# Tuning a minibinder against a bacterial pyrophosphatase

The target is a bacterial pyrophosphatase.

Target sequence: MNIKDLSDEVEKISLIYSKKFVIDRDGNWFVLKLQEEMGELIQSYLMMIKQGRHKGKTEEEIKDNFRKEVADVFSHVLLLAKFYKIDLEKEVEEKWLKWKK

Starting binder sequence: ESIYERAMRIAEELEKSDGLAPQFVASMARDHAYAVRNGMPLKSLAMMSRNIVKFLRNFRDDLADTEDGKILAEVLEEAISIRREVREELRRQ

Folding the sequences together gives this model.
């Protein structure tokens, strides 16, 4: 599955979610939701490196939660990019991959 | 005192720590202060204030009995007050 296919599938899920909870997915919402997901990523990161009080979870459950939060952040980048019609592969190629040459 | 000044004060208190959690919430508080000054829609400001309270609570609980947990707890009531004021203003629209 390529980036375009992932973006399309994540968009379908986000639309279902937005209809269920009556969310107006505007530009501000996408940006602020991405910020919120970053916070959840930080929360799971701190748990994984054992810098927080917490009990009852196994090391594997903590690592699994961290992986899922990374996927959540990535999915919200895909949603933001899709909303603004950003071609992520093109932008990465032009900014990052130009240094390969 | 304006919401701008109160959010900036929350950020300044949190920035007394170099810990990841206080630094992250401090950046959220600064963003909120600037959003207020720049006239962002009340629904966006409400989402920002809600998220600040969410992570102050979550990090305070996760980091309980640490210096960072204490710093996070010290600004929580002010953040809740700001959130309540923004929600009240939104409801009047």
């Amino acid at each position: 599955m390529n980036i375009k296919d992932l973006s399309d599938e994540v968009e379908k899920i986000s639309l279902i979610y937005s209809k269920k909870f009556v969310i107006d997915r505007d530009g501000n919402w996408f940006v602020l939701k991405l910020q919120e997901e970053m916070g959840e990523l930080i929360q799971s990161y701190l748990m994984m490196i054992k810098q927080g009080r917490h009990k009852g979870k196994t090391e594997e459950e903590i690592k699994d939660n961290f992986r899922k939060e990374v996927a959540d952040v990535f999915s919200h980048v895909l949603l933001l990019a899709k909303f603004y019609k950003i071609d992520l592969e093109k932008e990465v190629e032009e900014k990052w991959l130009k240094w390969k040459k | 005192e304006s919401i701008y000044e109160r959010a900036m004060r929350i950020a300044e208190e949190l920035e007394k720590s170099d810990g990841l959690a206080p630094q992250f919430v401090a950046s959220m508080a600064r963003d909120h202060a600037y959003a207020v000054r720049n006239g962002m829609p009340l629904k966006s400001l409400a989402m920002m204030s809600r998220n600040i309270v969410k992570f102050l609570r979550n990090f305070r609980d996760d980091l309980a009995d640490t210096e960072d947990g204490k710093i996070l707890a010290e600004v929580l009531e002010e953040a809740i007050s700001i959130r309540r004021e923004v929600r009240e203003e939104l409801r009047r629209q």

All structures and outcomes here are computed predictions, and none has been checked by experiment.

## Helix 3 near target N28 and L32

The first mutant carries M48Q, replacing a binder methionine that rests against target L32. Predicted affinity improves over the starting design, so this mutant becomes the reference for further comparisons. Q48 still lies against L32, and the contacts do not explain the gain.

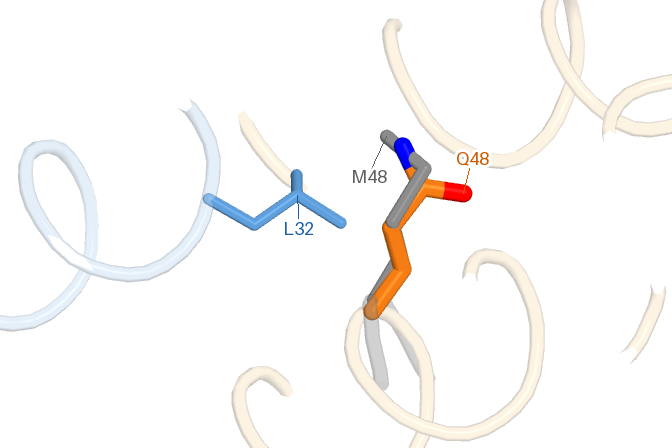
M48Q beside target L32, with the old side chain in gray, the new one in orange and target residues in blue. These views use one predicted model apiece and draw its polar contacts as dashes; the text counts only contacts that most of the models share.

Next comes S44D/N51I. Binder S44 hydrogen-bonds to target N28, while N51 lies against target E36. In the model, the pair appears to enhance binding, and both replacements enter the reference. D44 keeps the hydrogen bond despite the like charge of target D26 nearby, and binder K43 forms a salt bridge with D26. I51 reaches target L32 as well as E36. Added nonpolar contact or a better polar network could account for the gain.

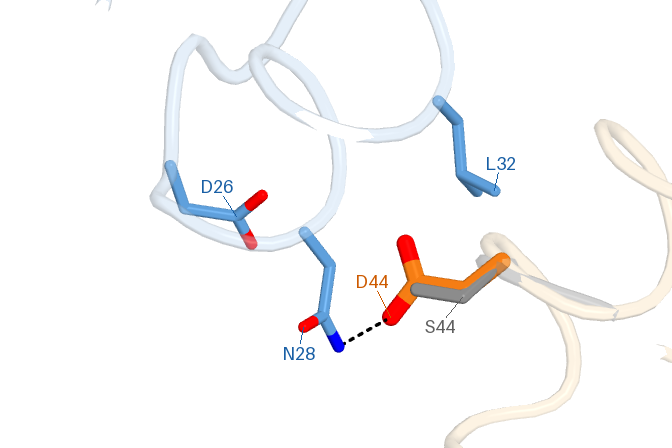
S44D with target D26, N28 and L32.

## Position 44 and sites outside the main contacts

D44M/A64K replaces the aspartate bonded to target N28 and a loop alanine that grazes target R53. This mutant is predicted to bind far less strongly than the reference, which is kept. M44 touches N28 without a hydrogen bond, and the bridge from binder K43 to target D26 disappears. K64 brings a positive charge near R53, so either replacement could be costly.

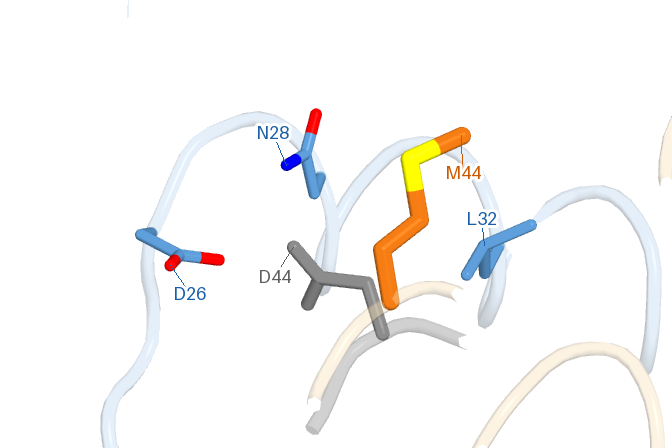
D44M with target D26, N28 and L32.

A35S/A73G alters alanines in binder helices 2 and 4, neither in steady contact with the target. Predicted affinity shows no real departure from the reference, and the pair is set aside. The new residues also stay clear of the target, which probably explains the indifference.

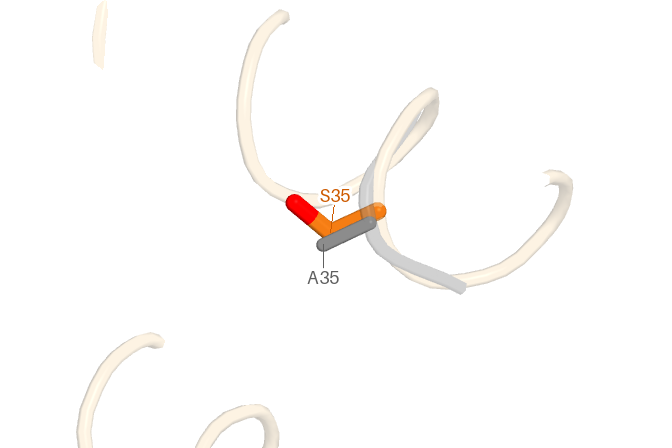
A35S, with no target residue close enough to be drawn.

## The end of helix 3 and the target's R53 loop

In D61W/D62S, the first aspartate only brushes target R53. The second hydrogen-bonds to target Q43, forms a salt bridge with K55 and makes a backbone hydrogen bond with R53. The modeled effect is impaired binding, so the reference stands. W61 lies against R53 and K55, but S62 keeps only the backbone bond. The added packing seems not to make up for removing two acids beside a positively charged loop.

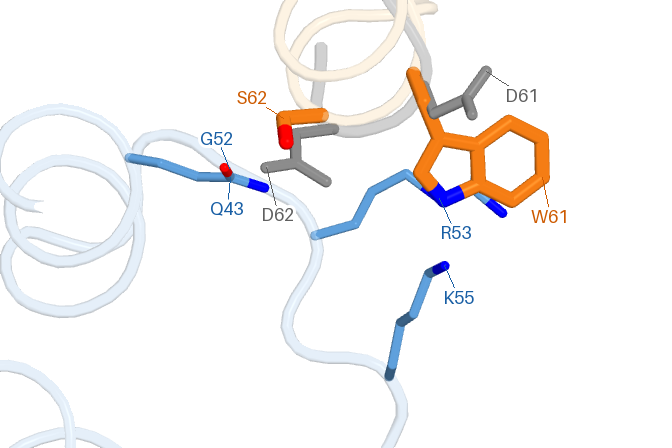
D61W/D62S with target Q43, G52, R53 and K55.

A64K/D65K changes two binder loop residues that lightly touch target R53. The mutant is expected to bind much more weakly than the reference and is dropped. Neither lysine finds a steady partner, and binder L20 loses contact with target L46. The shift toward positive charge may be unfavorable so near R53.

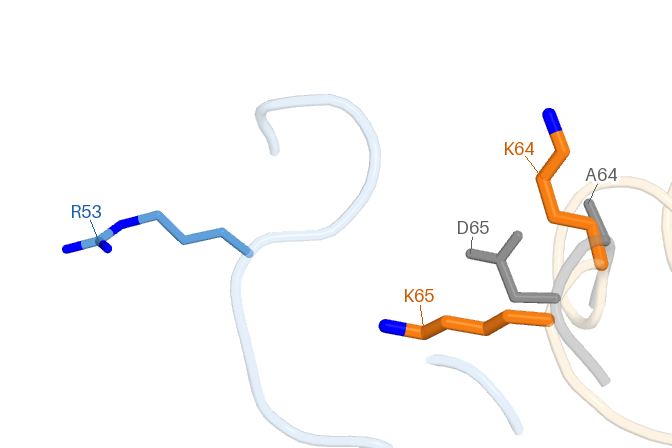
A64K/D65K with target R53.

Q48L/D62E replaces the glutamine on target L32 and lengthens the acid that links target Q43, R53 and K55. Predicted affinity declines steeply, leaving the reference in place. L48 still touches L32. E62 keeps the R53 backbone bond, lies against target Q43, L46 and G52, and bonds to the backbone of target M47. However, it gives up the Q43 hydrogen bond and the K55 salt bridge. Side-chain length may matter as much as charge here, though Q48L could share the blame.

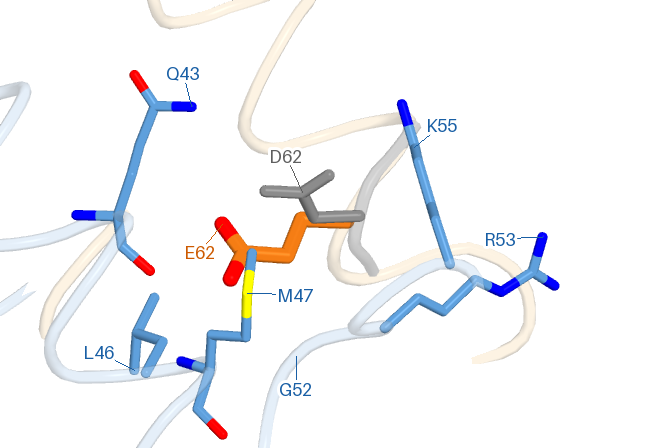
D62E with target Q43, L46, M47, G52, R53 and K55.

## Aromatic contacts and their polar neighbors

F24L/D62Y changes the same aspartate along with a helix 2 phenylalanine that covers target M38, G39 and I42. In the model, binding appears severely impaired, and neither replacement is kept. L24 reaches only I42. Y62 hydrogen-bonds to target Q43 and touches target M47, but loses the links to R53 and K55. Binder F59 also leaves target I42. Both sites give up interactions, so the loss cannot be assigned to one.

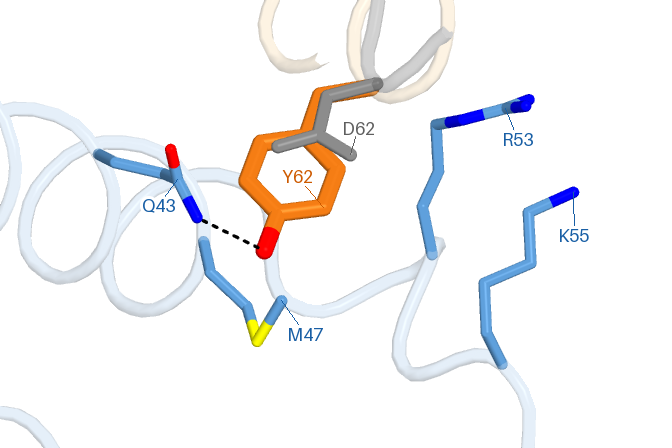
D62Y with target Q43, M47, R53 and K55.

K54V/F55Y acts on the middle of helix 3. Binder K54 forms salt bridges with target E36 and E40, and F55 lies across E36, G39 and E40. This mutant is predicted to bind far less strongly than the reference and is discarded. V54 makes no steady contact, while Y55 preserves the ring's packing and adds hydrogen bonding to the target backbone. The lost salt bridges are the likelier cause, although a poorly accommodated hydroxyl is also possible.

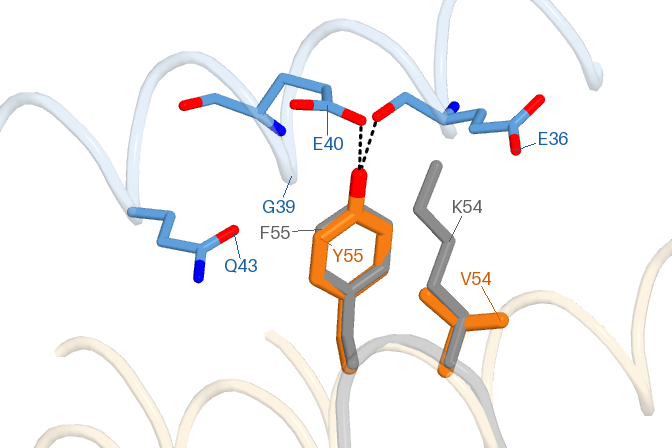
K54V/F55Y with target E36, G39, E40 and Q43.

## Back to the N28 end of the interface

D44I/I51P replaces the aspartate bonded to target N28 and the isoleucine on target L32 and E36. Predicted affinity falls sharply, and the reference is unchanged. I44 cannot hydrogen-bond through its side chain, and P51 has no steady target contact. Binder K43 loses target D26, and binder M47 loses target K33. Proline lacks the backbone NH that a helix needs and may distort helix 3.

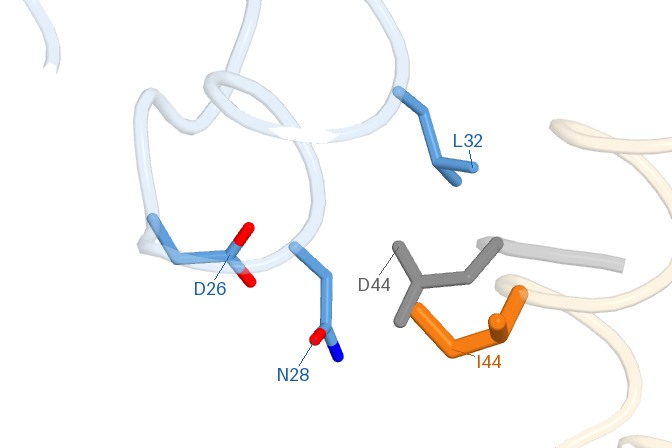
D44I/I51P with target D26, N28 and L32.

D44I is then tried alone, again replacing the partner of target N28. It too appears to impair modeled binding greatly and is not kept. I44 touches N28, but both the hydrogen bond and the bridge from binder K43 to target D26 are gone, as they were with methionine. A large loss therefore does not require the proline. Position 44 seems to need a hydrogen-bonding side chain, even at the price of a like charge nearby.

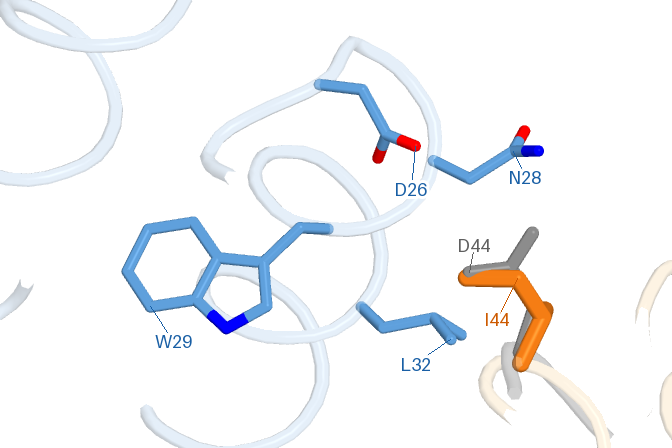
D44I with target D26, N28, W29 and L32.

## Helix 2 and the far end of helix 3

F24Q puts an amide in place of the binder ring spanning target M38, G39 and I42. The mutant is expected to bind much less strongly than the reference, so F24 stays. Like leucine before it, glutamine reaches only I42. Glycine has no side chain, and a broad ring probably fills the space over G39 better than either replacement.

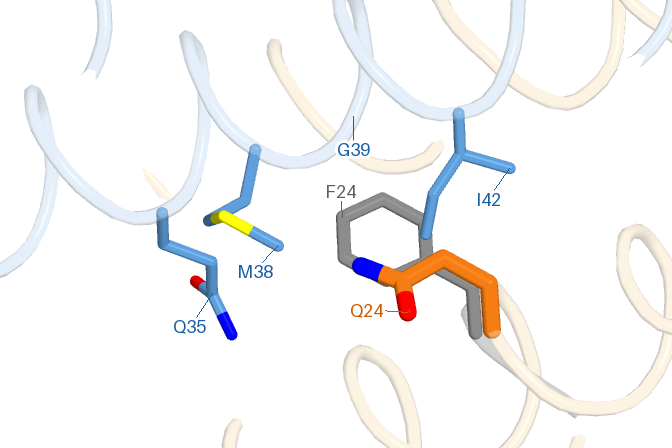
F24Q with target Q35, M38, G39 and I42.

A64R changes the binder loop alanine at the edge of target R53. Predicted affinity is about level with the reference, and the replacement is not adopted. R64 makes only glancing contact with R53. Positive charge is thus tolerable here, which suggests that the two A64K mutants suffered mainly from their other replacements, though lysine was never tried alone.

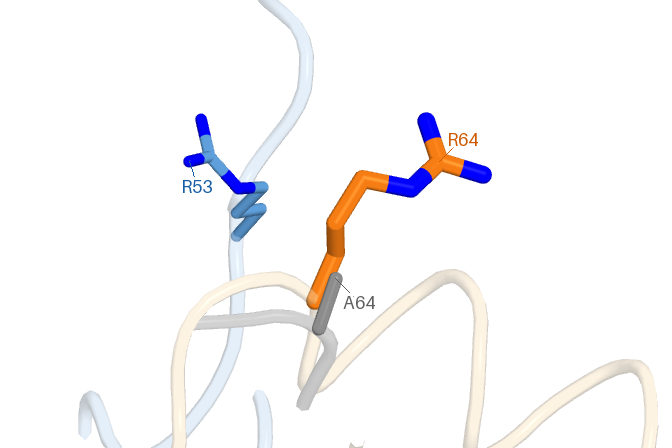
A64R with target R53.

L20A shortens a helix 2 leucine that rests on target Y45 and L46. It appears to weaken binding in the model, and the leucine is retained. A20 only grazes target I42, while binder F24 picks up target Q35. Alanine is probably too small to cover this hydrophobic patch.

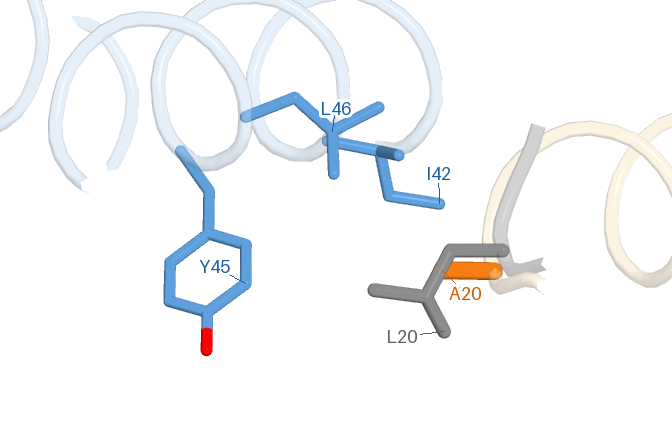
L20A with target I42, Y45 and L46.

F55N/D61E replaces the binder ring on target E36, G39 and E40 and the aspartate that brushes target R53. This mutant is predicted to bind less strongly than the reference and is left behind. N55 makes only faint contact with G39, and binder N58 loses its hydrogen bond to target Q43. E61 stays peripheral, near R53 and K55, so the missing ring is the more plausible cause.

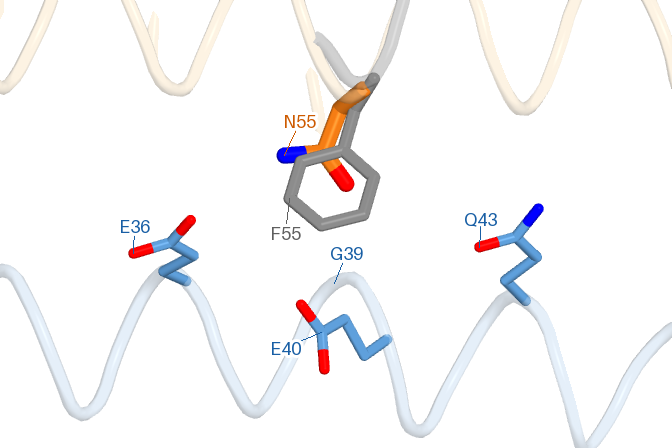
F55N with target E36, G39, E40 and Q43.

S27G/M28A trims two helix 2 residues. S27 has no steady target contact, whereas M28 lies against target Q35. Predicted affinity improves, and the mutant becomes the reference. G27 remains out of contact and A28 only skims Q35, but binder F24 now reaches Q35, while binder F59 lets go of target L46. The smaller side chains may let helix 2 settle differently, though their separate effects are unknown.

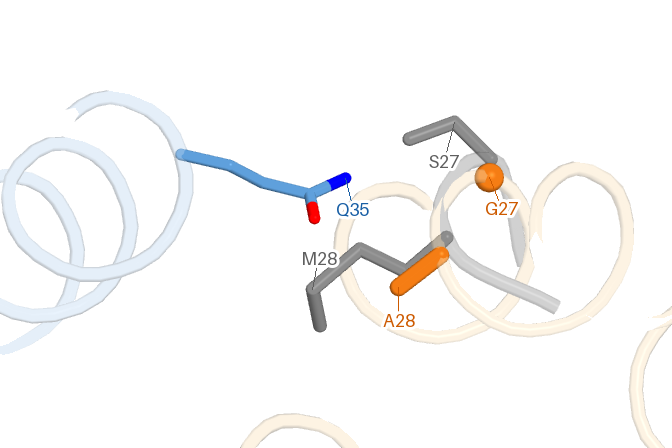
S27G/M28A with target Q35.

## What this target wants from a binder

The best design carries S27G/M28A/S44D/M48Q/N51I and is predicted to bind far better than the starting one, with a confidently modeled interface.

Final binder sequence: ESIYERAMRIAEELEKSDGLAPQFVAGAARDHAYAVRNGMPLKDLAMQSRIIVKFLRNFRDDLADTEDGKILAEVLEEAISIRREVREELRRQ

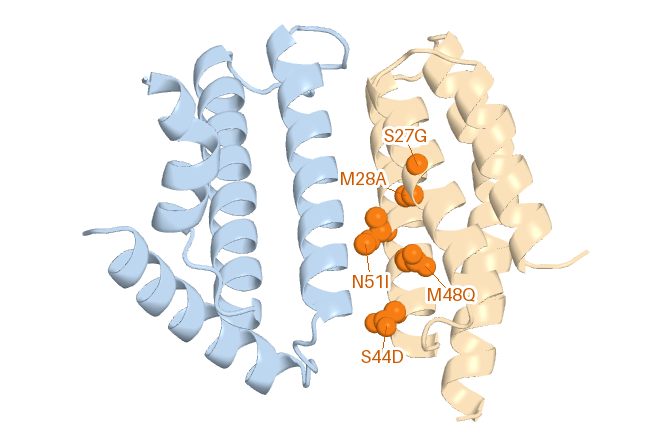
The whole final complex, with the target in pale blue, the binder in pale orange and the side chains that differ from the start as orange spheres.

The predictions favor substantial nonpolar side chains along the target's helical face. Binder L20 covers target Y45 and L46, and the rings of F24 and F55 flank target G39. Binder F59 meets target I42 and Q43, while M47 and I51 gather around target L32. Glutamine is favored over methionine at binder position 48, as is a small pair at 27 and 28.

Around this core, the predictions favor well-placed polar groups. Binder D44 bonds to target N28, with K43 pairing with target D26. Binder R50 and K54 supply positive charge to target E36, and K54 also reaches E40. Binder D31 and N58 hydrogen-bond to target Q35 and Q43, respectively. The short acid D62 links target Q43, R53 and K55, and binder D65 forms a salt bridge with R53.

The clearest things to avoid in these models are a hydrophobic residue at binder position 44, loss of the ring at 24 and a small residue at 20. Replacing K54, F55, D62 or D65, or putting proline at 51, also looks unfavorable, although that evidence comes only from paired replacements.